Nanobody variants against a bacterial DUF4258 domain-containing protein

The target is a bacterial DUF4258 domain-containing protein with the sequence: MLDKIKNCFKKDKVLYSFHAKEEMRNEEFGLISDKEICEAIMSGEVIESYQQNEPYPSCLIYGKTGKGRPLHIVCAYSETEGLTVIITAYQPDESIWLDYRRRKK

The starting nanobody, numbered sequentially rather than by an antibody scheme, is: QVQLQESGGGLVQAGGSLRLSCAASGSNFLDYIMGWYRQAPGKEREFVAAISSDGSTVYRDSVKGRFTISRDNAKNTVYLQMNSLKPEDTAVYYCAALRYSRGRFSLYWGQGTQVTVSS

Predicted structure:
């Protein structure tokens, strides 16, 4: 899935949900730009998968921006349309996330 | 939930233009990614174009440069301007609305409008 999502960014086949744009604008640790989303995706890794989501499977990606900012990005991928929807994005809080990959107890 | 009603379909000669409209009612229009799909007889429904609430767009490669999707958030309406029409564009065109909320996608469809392009 991640390689196909990366290809969507390369081919300009990416759309943002209203929720994702609102979270990016209102992010506690500072506004997240579209450029930062792309940087984090291109260097990222899948840390959770949601293959049973309808109509599209989705995943949680952890990545870093060019300046080292950690981001969590939830992406849905449509195989039939060859496009990616950004569902939500935020900077993970270290008090909640172990190594930005697993939730603390 | 959202209800979708398409209009503007019809018969047109190759090289001509049509403008499709889709009126949305019943829910907050800004929450939706709006799109157009089409289905020709004997073929699967295929993606044509989509537009997010911030105006970002994606197109099927075969229509890029000929078709333009737009939305009027004040009128809860999405449009598809179709220029340089070809017989291959003949299909029923469906308006679609996609929302993500509370961990779930919801996908809604209109009833469709026929576009026929004669050679």
């Amino acid at each position: 899935m991640l390689d196909k999502i990366k290809n969507c960014f390369k081919k300009d086949k990416v759309l943002y949900s209203f929720h994702a744009k609102e979270e990016m604008r209102n992010e506690e640790f500072g506004l997240i730009s579209d450029k930062e989303i792309c940087e984090a995706i291109m260097s990222g890794e899948v840390i959770e998968s949601y293959q049973q989501n309808e109509p599209y499977p989705s995943c949680l990606i952890y990545g870093k921006t060019g300046k080292g900012r950690p981001l969590h990005i939830v992406c849905a991928y449509s195989e039939t349309e060859g496009l990616t929807v950004i569902i939500t994005a935020y900077q993970p809080d270290e008090s909640i996330w172990l190594d930005y990959r697993r939730r603390k107890k | 939930q959202v209800q979708l009603q398409e209009s503007g379909g019809g018969l047109v000669q190759a090289g001509g233009s049509l403008r499709l409209s889709c009126a949305a009612s019943g829910s907050n229009f800004l929450d939706y990614i709006m799109g157009w799909y089409r289905q020709a007889p004997g073929k699967e429904r295929e993606f044509v174009a989509a537009i997010s609430s911030d105006g970002s767009t994606v197109y099927r490669d075969s229509v890029k440069g000929r078709f333009t999707i737009s939305r009027d958030n004040a009128k809860n309406t999405v449009y598809l301007q179709m220029n340089s029409l070809k017989p291959e564009d003949t299909a029923v065109y469906y308006c679609a609305a996609l929302r993500y909320s509370r961990g779930r996608f919801s996908l809604y469809w209109g009833q469709g409008t026929q576009v026929t392009v004669s050679s």

All structures and binding effects described here are predicted by computation, and none has been measured.

The first mutant carries D31->G in CDR1, and our model suggests that this has little effect on recognition of the target. Aspartate and glycine both only graze F18, in a target helix, so the acidic side chain appears to contribute little. The neighboring binder residue L30 settles against F18 in the mutant, without a clear benefit. The starting design remains the parent sequence.

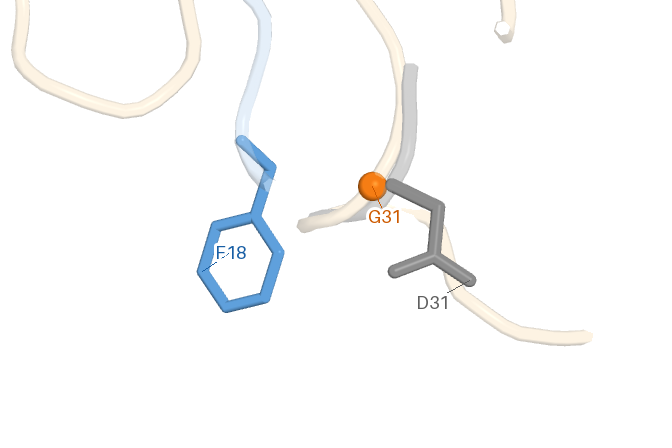
D31->G beside target F18, with the old side chain in gray, the new residue in orange and the target in blue. Throughout, dashed lines are the polar contacts of just the one model drawn; the discussion ignores those that don't recur across predictions.

S52->A, in CDR2, is predicted to make the nanobody bind better. Serine makes only glancing contact with target strand residues L15 and Y16, whereas alanine rests against L15. Removing the hydroxyl probably gives this leucine a more suitable, nonpolar neighbor without adding bulk. The gain comes even though binder F105 loses its packing with target E54, and this mutant becomes the parent sequence.

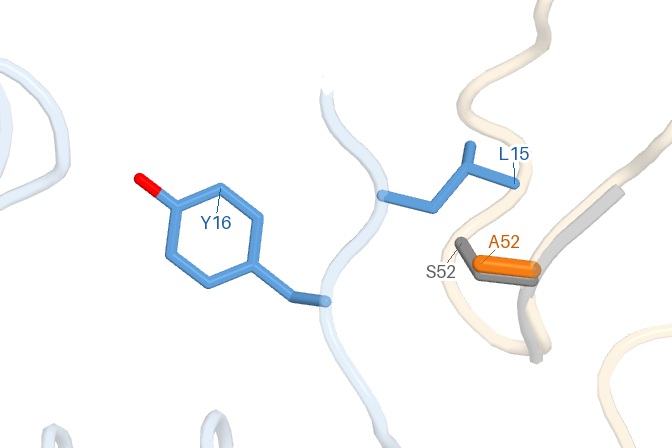
S52->A with target residues L15 and Y16.

The computed affinity of the double mutant T57->A/L107->R is higher than that of the parent sequence. Position 57, in CDR2, stays at the fringe of target L15. In CDR3, L107 hardly reaches target Y56, but R107 donates a hydrogen bond to it and forms a salt bridge with target E81. A long, cationic side chain linking these loop residues is a plausible source of the gain, although the pairing prevents assigning it to either mutation. Both are carried forward.

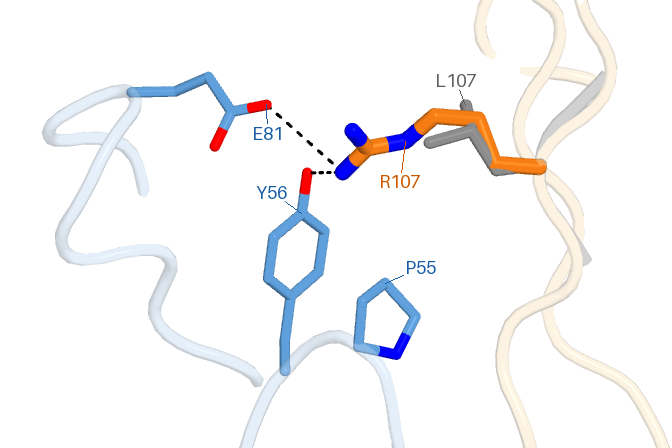
L107->R with target residues P55, Y56 and E81.

Y100->I, in CDR3, is expected to leave the binder about as potent as the parent sequence. Tyrosine lies against target I87, and isoleucine keeps that contact while also reaching target V85. Binder F105 regains its packing with target E54. An aliphatic side chain thus seems as acceptable as an aromatic one beside these hydrophobic strand residues, but the added contacts bring no advantage, and Y100 is retained.

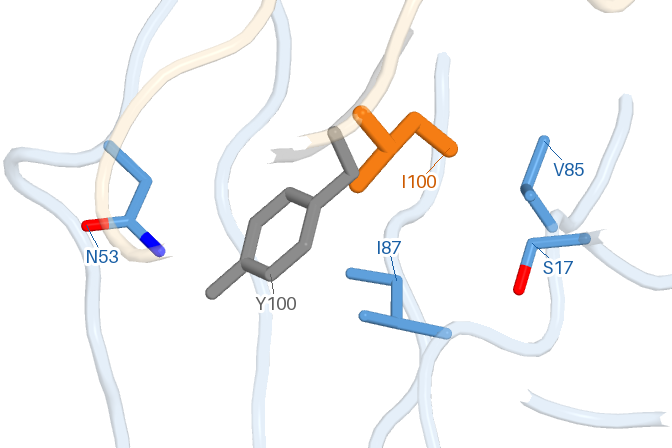
Y100->I with target residues S17, N53, V85 and I87.

The S106->T mutation is essentially neutral with respect to predicted affinity. Neither residue at this CDR3 position makes a lasting contact with the target, so the extra methyl group presumably has nothing to engage. The parent sequence is unchanged.

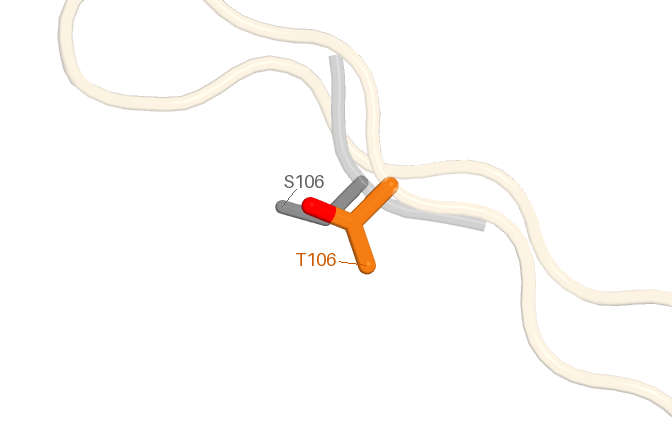
S106->T, with no target residue near enough to be drawn.

According to the structural model, S56->G increases binding to the target. The contacts do not explain this, since both serine and glycine only brush target L15. Glycine can adopt backbone angles that are unfavorable for other residues and may ease the shape of CDR2, but that is conjecture. G56 joins the parent sequence.

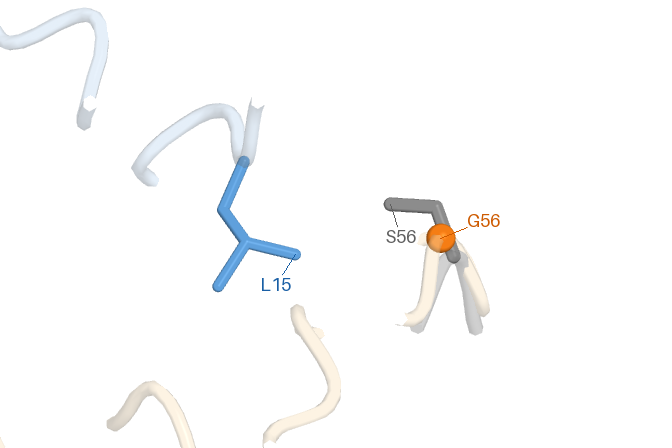
S56->G near target residue L15.

Our model suggests that A52->I severely hinders recognition of the target. Alanine sits directly against target L15, whereas the isoleucine mutant cannot be placed reliably on the target, so its contacts are unknown. Because both side chains are nonpolar, the likely problem is size: a branched residue may not fit where a methyl group does. A52 is kept.

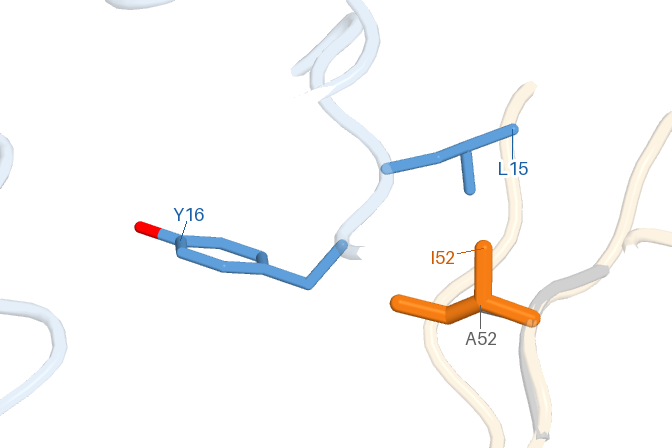
A52->I laid onto the pose of the parent sequence, with target residues L15 and Y16.

With I33->L, in CDR1, the nanobody is predicted to bind much as before. Isoleucine spans target L15 and V85, while leucine keeps only the V85 contact. The two side chains match in size and are similarly hydrophobic, which may be why the change in branching is tolerated on this nonpolar surface. The parent sequence keeps I33.

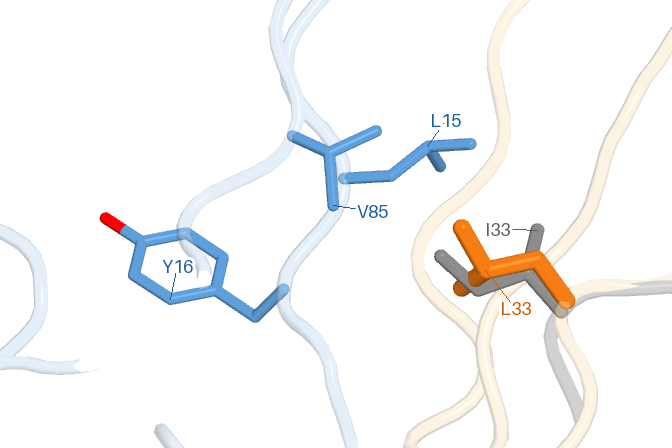
I33->L with target residues L15, Y16 and V85.

The modelled affinity of the CDR2 mutant D54->Y is about the same as that of the parent sequence. Aspartate forms a salt bridge with K21 in a target helix. Tyrosine gives this up, instead lying against target Y16 and K21 and hydrogen bonding to the Y16 backbone, while binder A52 loses its packing with target L15. The gains and losses appear to offset each other, and D54 stays.

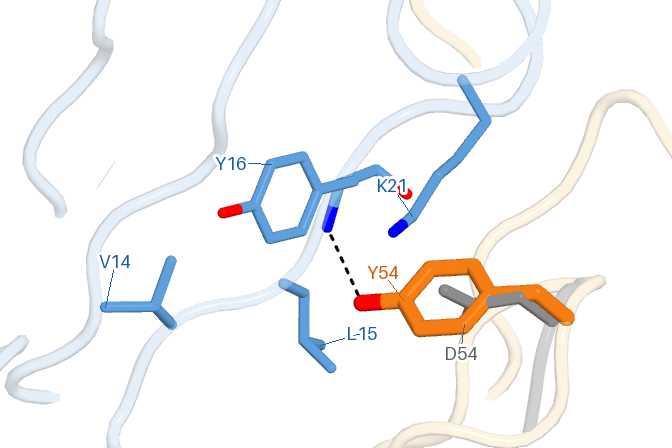
D54->Y with target residues V14, L15, Y16 and K21.

Y100->R is expected to render the binder far less potent than the parent sequence. Arginine still lies against target I87, so the contacts alone do not account for the drop. Since tyrosine and isoleucine are both accepted here, a reasonable inference is that placing a charge beside this hydrophobic strand costs hydration that no partner repays. The mutation is not kept.

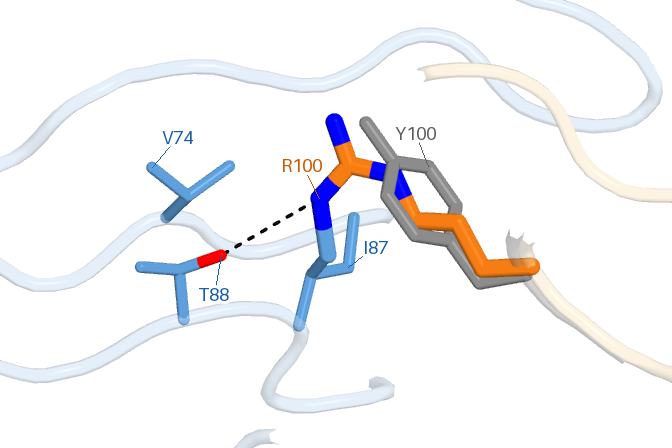
Y100->R with target residues V74, I87 and T88.

The A52->F mutation sharply reduces predicted affinity. In place of the close fit of alanine against target L15, the model finds no dependable arrangement of the complex. Together with the isoleucine result, this points to a tight space that admits serine, suits alanine better and excludes large side chains, whether aliphatic or aromatic. A52 again remains.

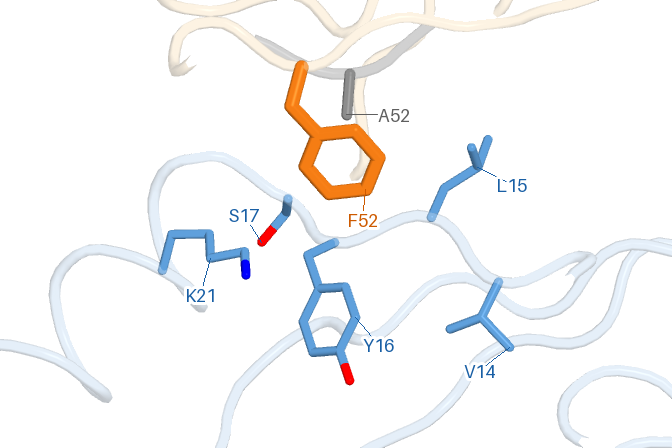
A52->F with target residues V14, L15, Y16, S17 and K21.

According to the structural model, the CDR2 pair A50->L/G56->E decreases binding. A50 only skims target L15, and the larger leucine gains no firm contact, making just marginal ones with target L15 and L83. E56, like glycine, stays at the edge of L15, while binder V58 loses its packing with L83. Leucine may crowd V58, or glutamate may undo the benefit of glycine, but the two effects cannot be separated. Neither mutation is carried forward.

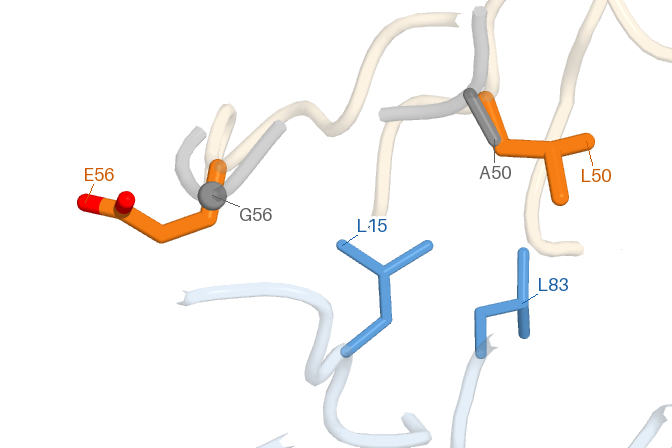
A50->L/G56->E with target residues L15 and L83.

Our model suggests that A57->I does not appreciably affect recognition of the target. Both residues make only slight contact with target D12 and L15, although binder A52 loses its packing with L15 in the mutant. Position 57 seems peripheral enough to accept a larger side chain without profiting from it. The parent sequence keeps alanine.

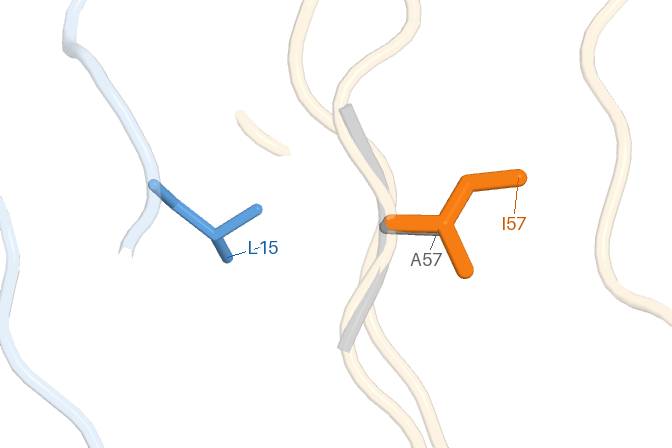
A57->I near target residue L15.

F105->L, in CDR3, is predicted to leave the nanobody binding about as well as the parent sequence. Phenylalanine nestles among target P55, Y56, A76, V85 and I87, and its backbone forms a hydrogen bond with that of target E54. Leucine retains only the contacts with P55, Y56 and I87. Elsewhere, binder Y100 comes to rest against target H19, while binder L30 and A52 loosen from target F18 and L15, respectively. The contacts do not explain why these losses cost so little, though a smaller hydrophobic residue may cover the part of the site that matters most. F105 is retained.

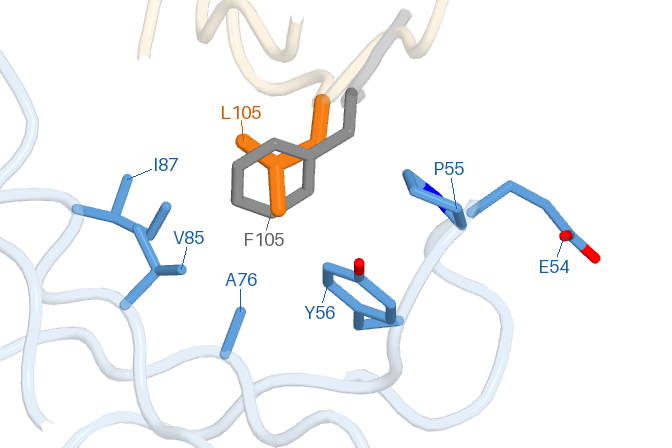
F105->L with target residues E54, P55, Y56, A76, V85 and I87.

The computed affinity of V58->K/R107->H is far lower than that of the parent sequence. In CDR2, lysine preserves the contacts of valine with target K13, L15 and L83, and adds packing, a salt bridge and a backbone hydrogen bond at target D12. H107 leans on target Y56 but lacks the hydrogen bond to it and the salt bridge to target E81, and binder A52 loosens from L15. The loss could reflect the missing arginine interactions, a long charged residue in the valine site, or both. The new D12 interactions evidently do not compensate, and both mutations are dropped.

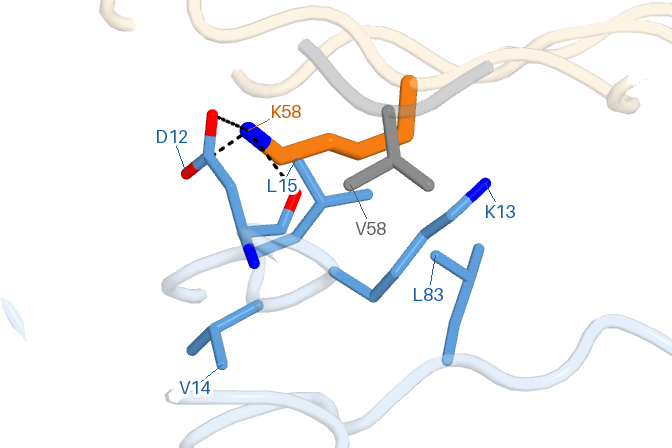
V58->K with target residues D12, K13, V14, L15 and L83.

V58->I is expected to make the binder less potent than the parent sequence. Isoleucine meets the same target residues as valine, namely K13, L15 and L83, so no lost contact explains the decline. The site may already be filled by valine, leaving little room for even one more carbon. That reading is also consistent with the lysine-containing mutant, and V58 stays.

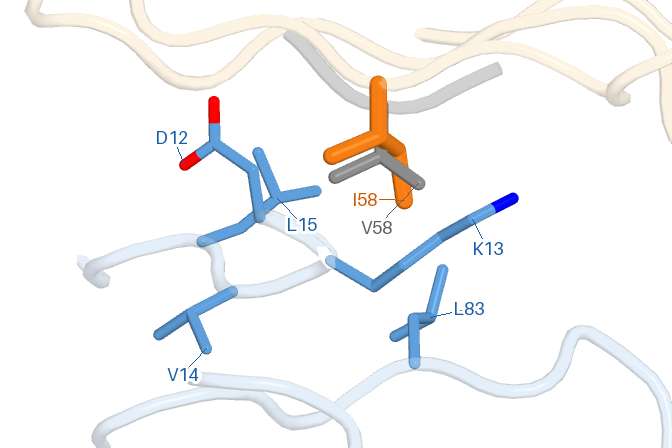
V58->I with target residues D12, K13, V14, L15 and L83.

The I33->Q mutation reduces predicted affinity. Glutamine maintains the contact with target L15 but loses the one with target V85, which both isoleucine and leucine make. Its polar amide is probably a poor match for these aliphatic strand residues, and reaching V85 may be the more important role of this position. I33 is kept.

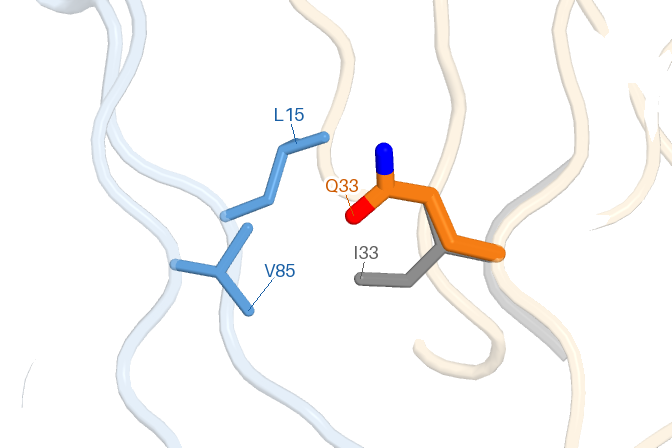
I33->Q with target residues L15 and V85.

According to the structural model, S53->D in CDR2 decreases binding. Serine only grazes target F18, whereas aspartate presses against it, and the adjacent binder residue A52 loses its packing with target L15. That loss also occurs in neutral mutants, so it is unlikely to be the whole cause. A carboxylate held against a nonpolar ring is a plausible additional penalty. The parent sequence keeps S53.

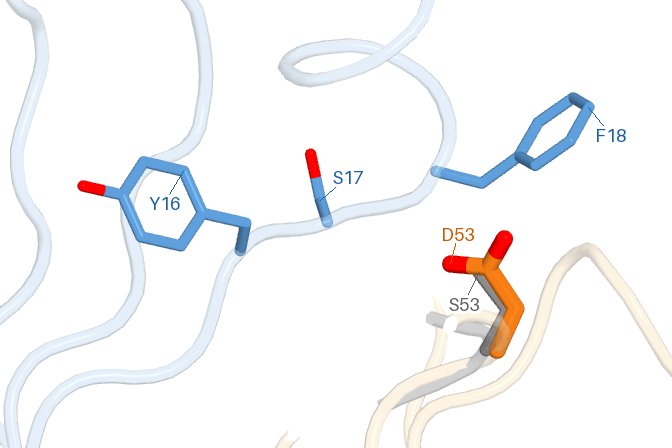
S53->D with target residues Y16, S17 and F18.

Our model suggests that R104->H, in CDR3, leaves recognition of the target essentially unchanged. Arginine makes only marginal contact with target E54 and forms no salt bridge despite their opposite charges. Histidine is similarly detached, so there is apparently little to lose or gain, and R104 is retained.

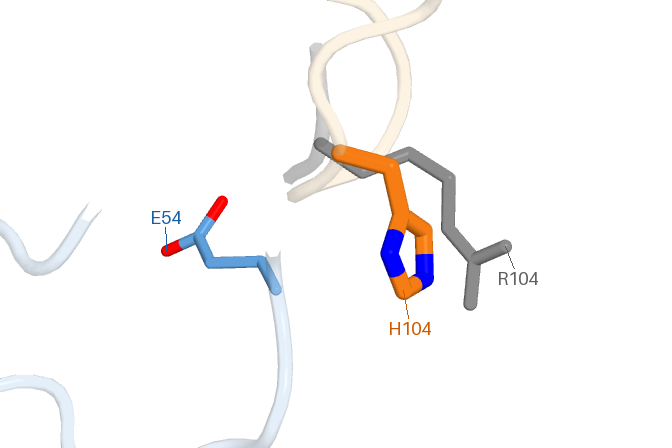
R104->H near target residue E54.

The best design overall carries S52->A/S56->G/T57->A/L107->R. It is predicted to bind far better than the starting nanobody, and its interface is modelled with confidence.

Its sequence is: QVQLQESGGGLVQAGGSLRLSCAASGSNFLDYIMGWYRQAPGKEREFVAAIASDGGAVYRDSVKGRFTISRDNAKNTVYLQMNSLKPEDTAVYYCAALRYSRGRFSRYWGQGTQVTVSS

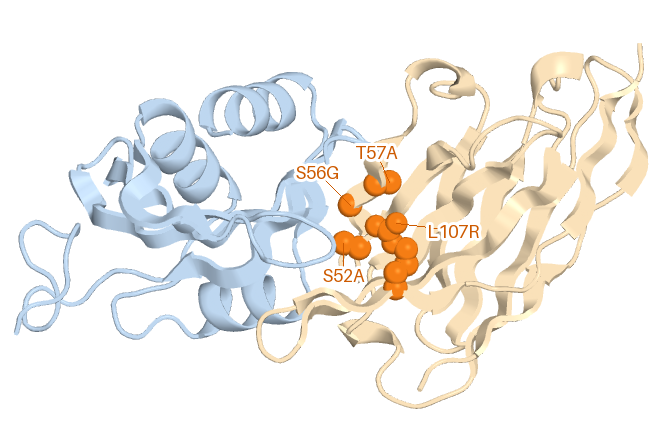
The whole final complex, with the target in pale blue, the binder in pale orange and the side chains that differ from the start as orange spheres.

Taken together, the predictions favor a binder that covers the hydrophobic target strand residues L15, L83, V85 and I87 with nonpolar side chains of closely matched size. On the binder, this means alanine at 52, valine at 58, isoleucine or leucine at 33, and tyrosine or isoleucine at 100. Phenylalanine or leucine at 105 extends this cover to target loop residues P55 and Y56. Glycine is favored at binder position 56, for reasons the contacts do not reveal.

Around this core, the predictions favor complementary polar groups. Binder R107, introduced together with A57, engages target Y56 and E81, and binder D54 pairs with target K21, although tyrosine serves about as well there. The framework also takes part in the modelled interface, with binder Y37 and F47 meeting target E81, F47 also covering target L83, and binder Y59 and D61 holding target K13. These positions are not varied, nor are binder L30 and L98, which rest on target F18 and Y56, so their preferences remain untested. The single mutations at binder positions 31, 57, 104 and 106 make little predicted difference. The changes the predictions disfavor are bulk at 52, enlargement of V58, and polar or charged residues against the nonpolar surface, as with glutamine at 33, aspartate at 53 and especially arginine at 100.